The target was the CRISPR-associated endoribonuclease Cas2, from the PVC group: MRRCYLVCYDIRDPKRLRRVHKVLKGYGEAWQLSVFFCVLQDIDRVRLQSELEEQMNLSEDQAVILDLGASEQEARKAATVIGHSLPEQYGGVVVV

The starting binder was a nanobody, numbered sequentially along its chain: QVQLQESGGGLVQAGGSLRLSCAASGRTDSDTIYGWFRKAPGKEREFVAAIILRVDRTYYADSVKGRFAFSRDNAKNTVYLQMNSLKPEDTAVYYCVAIVLSEETDGGPGAKIYWGQGTQVTVSS

A model of the two together, with the target as the first chain:
């Protein structure tokens, strides 16, 4: 059974930040800097957690995984539009 | 900086109710996500519930859905977790988390994640 997750992270080192981002690119899509949306089966959610921990310094880095449930439609309602405060132009696609 | 203080934990019989509070001090805004996690002895910290303020939506772990309800009082900068129909399996230290989403893009800012100190909930059979 696949579930939707929101992964939020605070990584204190730029090199580790790039590595964490690279891991998450293999599991989901970036919604904004430091926030990824992932649709995963349980085995992949467990694997993601392990891979993130491998890249993190657990004494100063954090990641939080929120379980948004099995409905992708309901989970995608978590999307936030950060209009003029977003500096990036990712094609103007807004997920609401 | 955000500081979180949980309260409302305690000892209750199975089937009973408790309401947890998480008072936030410091800078929070509509781009904040509040959550509750819990840690039971011998288990990893697990997700319980979250509220995403910008869209005013709540999400619950399956194990608590229908029994727990998240709410907030923006004037008091406080979120609540109403816990009904409590079971012995709900026994844990409950932690409030605030995730303040970063809007900075220069230098790689991340979400800022703040945790409370936890409040003990014990459900006796």
């Amino acid at each position: 059974m696949r579930r939707c997750y929101l992964v939020c992270y605070d990584i204190r080192d730029p090199k580790r930040l790039r590595r964490v981002h690279k891991v998450l690119k293999g599991y989901g899509e970036a919604w904004q800097l430091s926030v990824f949306f992932c649709v995963l089966q349980d085995i992949d959610r467990v694997r993601l957690q392990s891979e993130l921990e491998e890249q993190m310094n657990l004494s100063e880095d954090q990641a939080v995984i929120l379980d948004l449930g099995a409905s992708e439609q309901e989970a995608r309602k978590a999307a936030t539009v950060i209009g003029h405060s977003l500096p990036e132009q990712y094609g103007g696609v807004v997920v609401v | 900086q955000v500081q979180l203080q949980e309260s409302g934990g305690g000892l209750v019989q199975a089937g009973g109710s408790l309401r947890l509070s998480c008072a936030a001090s410091g800078r929070t805004d509509s781009d904040t996500i509040y959550g509750w996690f819990r840690k039971a002895p011998g288990k990893e910290r697990e997700f319980v519930a979250a509220i995403i303020l910008r869209v005013d939506r709540t999400y619950y772990a399956d194990s608590v859905k229908g029994r727990f309800a998240f709410s907030r009082d923006n004037a008091k900068n406080t979120v609540y977790l109403q816990m009904n129909s409590l079971k012995p399996e709900d026994t844990a230290v409950y932690y409030c988390v605030a995730i303040v989403l970063s809007e900075e893009t220069d230098g790689g800012p991340g979400a800022k994640i703040y945790w409370g100190q936890g409040t003990q909930v014990t459900v006796s059979s």

The site centred on a hydrophobic strand surface of the target, including Cys8, Val64, Leu66 and Leu68, flanked by a helix carrying Glu74, Lys77 and Ala78 and by loops around Ser34 and Val81. The nanobody covered it with CDR2, CDR3 and framework residues. All structures and outcomes here were computed, and none was tested experimentally.

The first design carried L101Y/E104S in CDR3. Leu101 grazed the target's Gln32 and Val35, while Glu104 had no lasting contact. The pair was expected to reduce affinity sharply, and no reliable pose emerged. Such sparse contacts did not explain the loss.

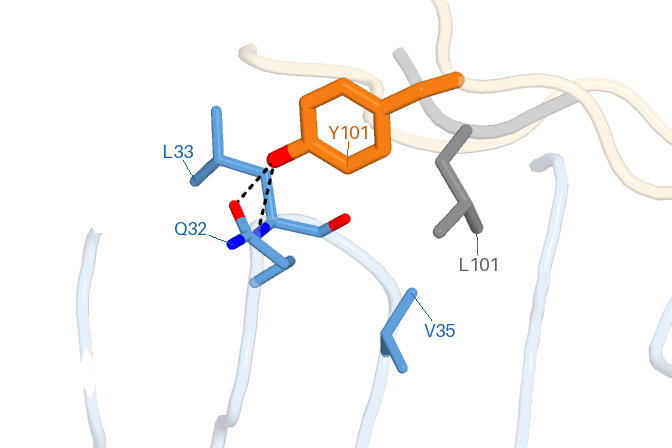
L101Y near the target's Gln32 and Val35, with the old side chain gray, the new one orange and target residues blue. The close-ups each come from a single predicted structure, whose polar contacts are dashed; some don't hold up in repeat predictions, and the text doesn't count them.

Next came I33R/V55Y/K112Q. Ile33 brushed the target's Leu6, Cys8 and Leu66, Val55 rested on its Ala78, and Lys112 lay near its like-charged Arg12. This was a far poorer predicted binder, with no dependable pose. Placing arginine's charge against a hydrophobic surface was one plausible cause.

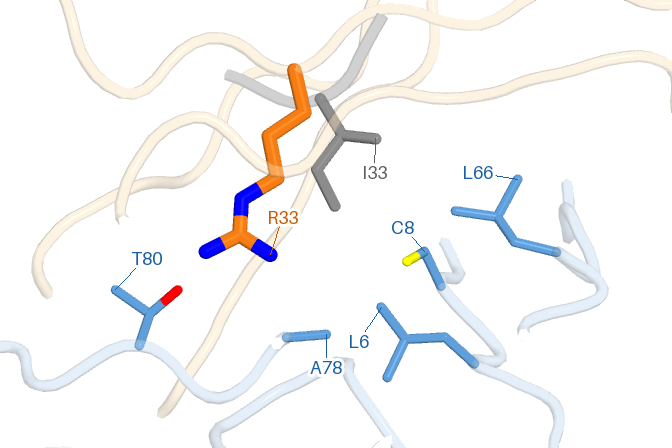
I33R beside the target's Leu6, Cys8 and Leu66.

A50L/E103F/G110M enlarged side chains that met the target's Leu66, Ile82 and, lightly, Ser34, respectively. Affinity was expected to fall steeply. The binder could not be placed with confidence, perhaps because the interface lacked room for the added bulk.

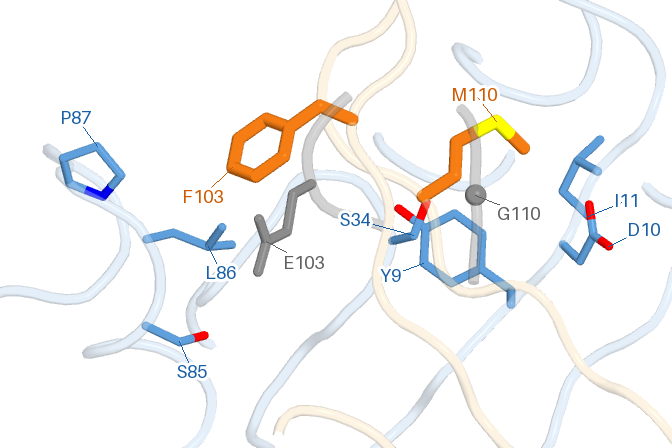
G110M and E103F with the target's Asp10, Ser34 and Leu86.

In V55T/A111V, the valine being replaced lay against the target's Ala78, and the alanine skimmed its Tyr9, Asp10 and Ser34. Predicted affinity was essentially unchanged, so the starting design remained the running best. Thr55 now leaned on the target's Val81 and Val111 on its Ser34, with no net benefit.

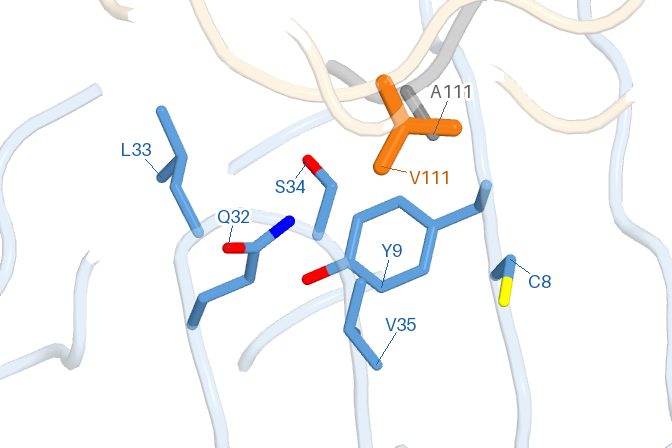
A111V among the target's Tyr9, Ser34 and Val35.

P109W/I113V altered CDR3, where Pro109 touched the target's Leu33. Ile113 nestled against the target's Tyr9, Asp10, Gln62 and Val64, its backbone hydrogen-bonded to Gln62. The result was a much poorer predicted binder without a credible pose. Losing proline's rigidity or trimming a well-packed isoleucine could each have unsettled the loop.

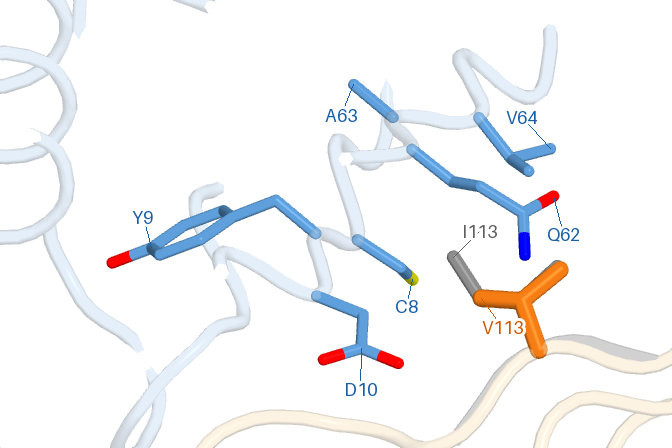
I113V facing the target's Tyr9, Gln62 and Val64.

D29N/A111V paired a mutation at CDR1's Asp29, which had no stable target contact, with another replacement of the alanine skimming the target's Tyr9, Asp10 and Ser34. It was expected to enhance affinity and became the running best. Val111 again packed against Ser34, while Asn29 made no steady contact. Since A111V had brought no gain alongside V55T, the contacts could not settle which mutation mattered.

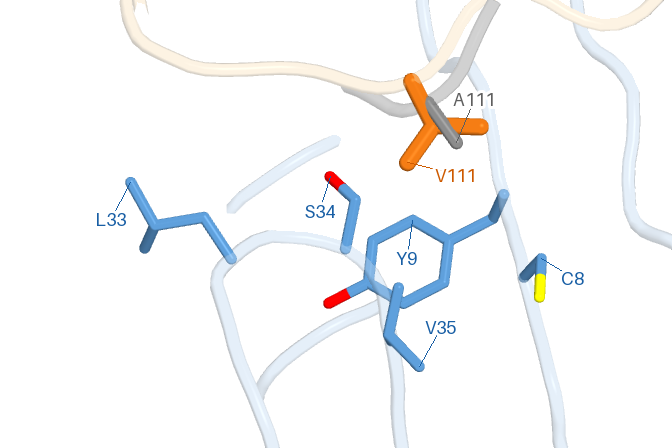
A111V next to the target's Tyr9 and Ser34.

On that background came I52F/V55T/S102G. Both CDR2 residues had rested on the target's Ala78, and Ser102 had no regular partner. This design was a better predicted binder, and all three mutations were carried forward. Phe52 reached the target's Leu6 and Leu68 as well as Ala78, whereas Thr55 only grazed its Lys77 and Gly102 its Gln32. The ring probably filled a hydrophobic space more completely, though it was not tested alone.

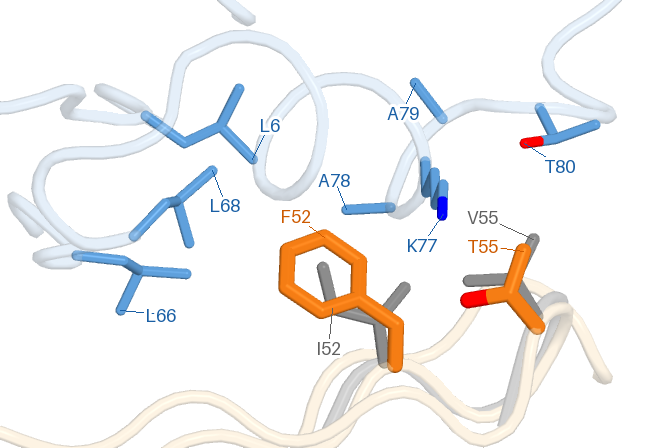
I52F and V55T with the target's Leu6, Leu68, Lys77 and Ala78.

R57W/I99P followed. Arg57 formed a salt bridge with the target's Glu74 and lay against its like-charged Lys77, while Ile99 covered its Cys8, Val64 and Leu66. A large reduction in affinity was expected, and no trustworthy pose was found. Tryptophan could not keep the salt bridge, and proline may have cost both packing and the backbone geometry at CDR3's base.

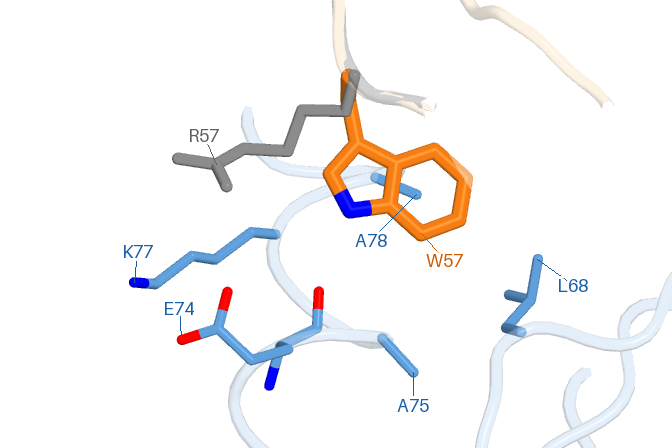
R57W near the target's Glu74 and Lys77.

Y59F/K112L removed a hydroxyl and a charge. Tyr59 packed against the target's Leu68, Ala75 and Ala78 and hydrogen-bonded to the backbone of Glu74 and Ala78. Lys112, though still near the target's Arg12, now formed a salt bridge with its Asp10. Predicted binding was far poorer, with the pose left uncertain. Neither replacement could supply those polar interactions, which likely mattered.

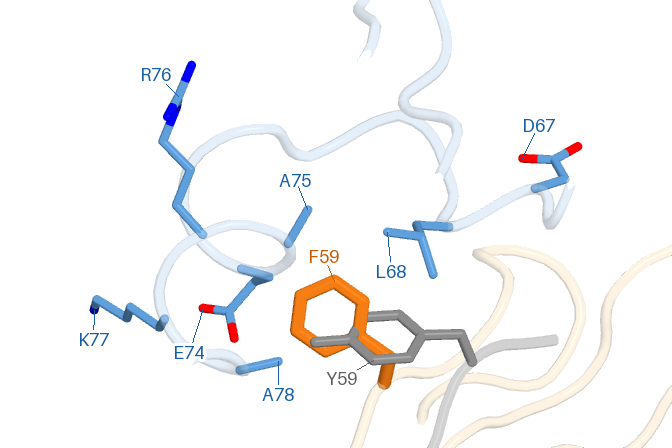
Y59F alongside the target's Leu68, Glu74 and Ala78.

R54N/R57W/Y59F stayed within CDR2. Arg54 lay on the target's Val81, and Arg57 and Tyr59 gripped the helix around its Glu74. The combination was expected to reduce affinity. Asn54 touched Val81 and hydrogen-bonded to its backbone, but Trp57 kept only the target's Lys77, Phe59 kept only its Leu68, and Phe52 lost Leu68. The new hydrogen bond apparently could not offset the loosened grip. Because a pose survived here, I99P and K112L looked more suspect in the preceding two designs.

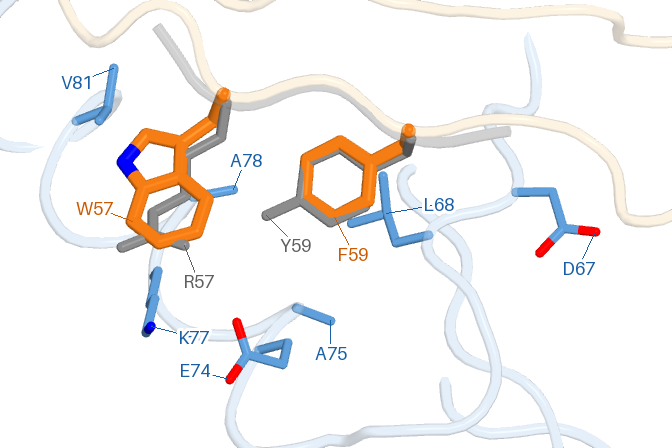
Y59F and R57W with the target's Leu68, Glu74 and Lys77.

I99R/I113L changed the isoleucine over the target's Cys8, Val64 and Leu66 and the one against its Tyr9, Gln62 and Val64. This made a much poorer predicted binder that lacked a convincing pose. Burying a charge at position 99 was probably costly, and leucine's different branching may also have fitted badly.

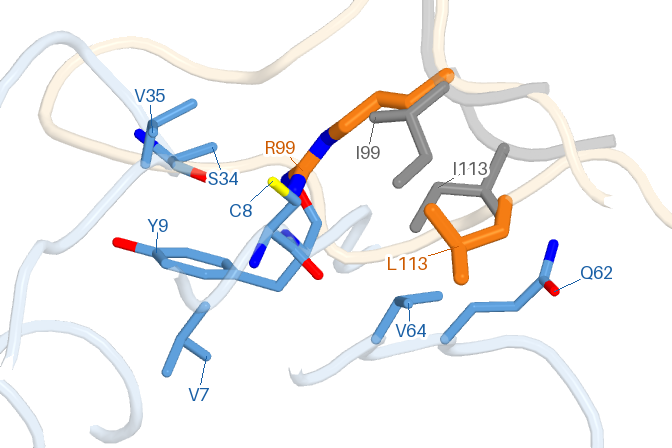
I113L and I99R over the target's Cys8, Tyr9 and Val64.

In A50L/V111N, the original alanine by now only brushed the target's Leu66, and the valine sat against its Tyr9 and Ser34. The mutations were expected to reduce affinity greatly, leaving no reliable pose. Both designs with Leu50 had fared this way, suggesting limited room, although swapping valine for a polar amide could also have hurt.

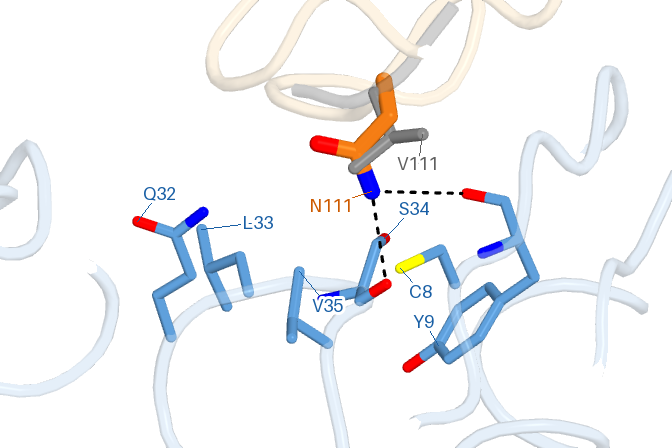
V111N beside the target's Tyr9 and Ser34.

F52H/T55W replaced the ring spanning the target's Leu6, Leu68 and Ala78 and the threonine at the edge of its Lys77. It was a far poorer predicted binder, and its placement was unresolved. Histidine was probably too polar for that patch, and tryptophan, like tyrosine earlier, may have been too large for position 55.

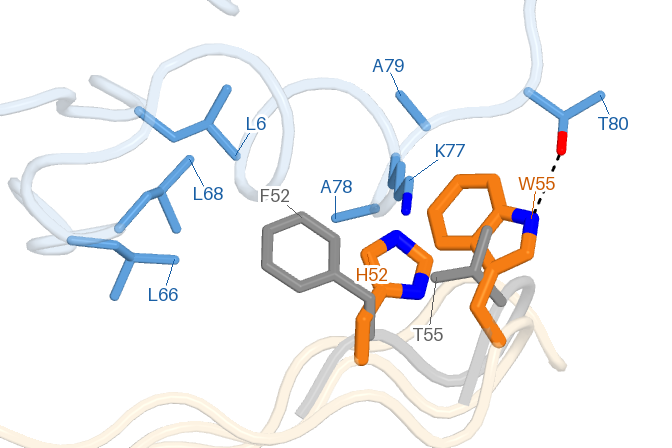
T55W and F52H with the target's Leu6, Leu68, Lys77 and Ala78.

R54S/G107R involved the arginine lying on the target's Val81 and a CDR3 glycine with no persistent contact. These mutations were expected to enhance affinity, giving a new running best. Ser54 still touched Val81, and Arg107 just reached the target's Tyr90. A long side chain seemed unnecessary at position 54, but the contacts offered no clear reason for the gain.

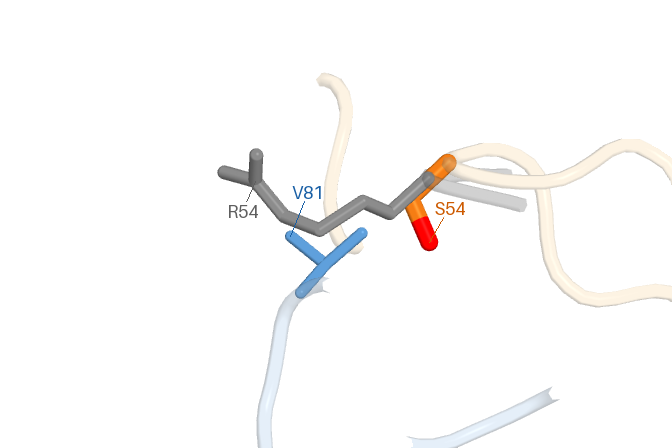
R54S next to the target's Val81.

Y59F/I99P was then applied. Tyr59 had its three hydrophobic partners and a hydrogen bond to the target's Glu74 backbone, and Ile99 still covered the target's Cys8, Val64 and Leu66. Affinity was expected to drop markedly. Phe59 kept its packing but lost the hydrogen bond, Pro99 retained only Cys8, and Lys112 lost its salt bridge. Gly102 and Arg107 gained hydrogen bonds to the target's Gln32 and Ile11, and Ile113 reached its Ala63. CDR3 had apparently shifted without making up for the lost anchors.

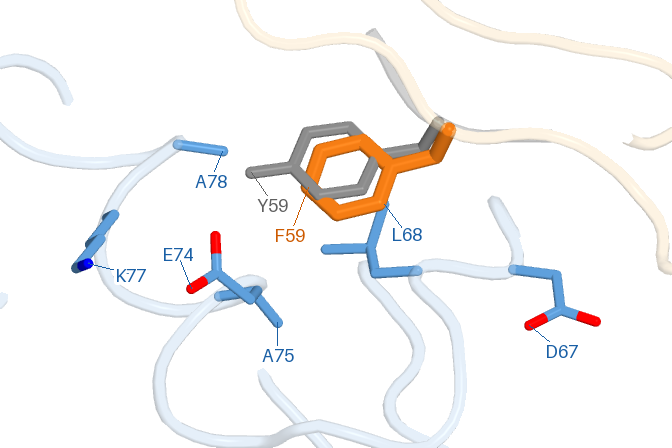
Y59F facing the target's Leu68, Glu74 and Ala78.

F52I/T55V restored two starting residues. Phe52 had spanned the target's Leu6, Leu68 and Ala78, while Thr55 skimmed its Lys77, Ala78, Thr80 and Val81. The reversion was a poorer predicted binder. Ile52 reached only Ala78, and Tyr59 lost its packing on the target's Ala75 and Ala78, although Val55 settled on Val81 and Arg107 on the target's Leu17. This supported a benefit from the Phe52 and Thr55 pair, most plausibly through the ring.

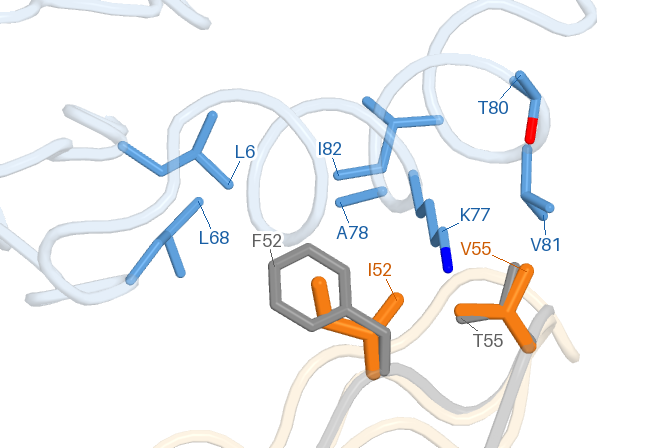
F52I and T55V with the target's Leu6, Leu68, Ala78 and Val81.

The best design overall carried D29N/I52F/R54S/V55T/S102G/G107R/A111V. It had a confidently modelled interface and was a far better predicted binder than the start: QVQLQESGGGLVQAGGSLRLSCAASGRTNSDTIYGWFRKAPGKEREFVAAIFLSTDRTYYADSVKGRFAFSRDNAKNTVYLQMNSLKPEDTAVYYCVAIVLGEETDRGPGVKIYWGQGTQVTVSS

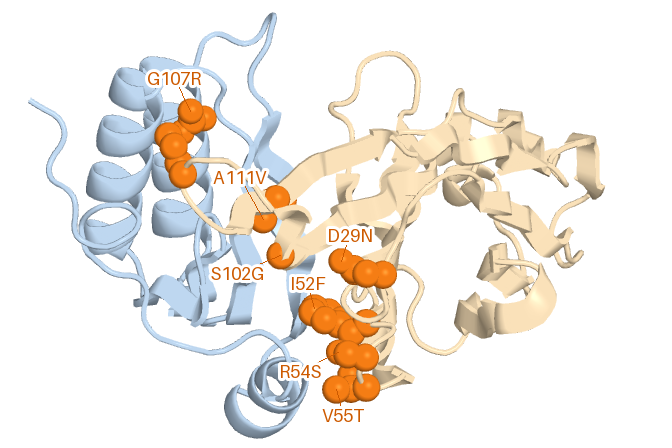
The final complex, with the target pale blue, the binder pale orange and side chains differing from the start as orange spheres.

For this target, the predictions favored a closely fitted hydrophobic centre. The binder's Ile33, Phe37, Phe47 and Ile99 covered the target's Leu66 and its neighbours, Phe52 bridged Leu6, Leu68 and Ala78, and Val111 and Ile113 met Tyr9. Polar anchors surrounded this centre: the binder's Tyr59 hydrogen-bonded to the target's Glu74 backbone, Trp115 and the Ile113 backbone bonded to Gln62, and Asp62 and Lys112 paired with Arg3 and Asp10. Arg57 beside the target's Lys77 also seemed worth keeping, while modest side chains sufficed at binder positions 50, 54 and 55.

The predictions disfavored designs with arginine at binder positions 33 or 99, proline at 99, polar residues at 52 or 111, added bulk at 50 or 55, or any tested replacement of Tyr59, Lys112 or Ile113. Since every mutation came with others, these remained inferences about individual positions.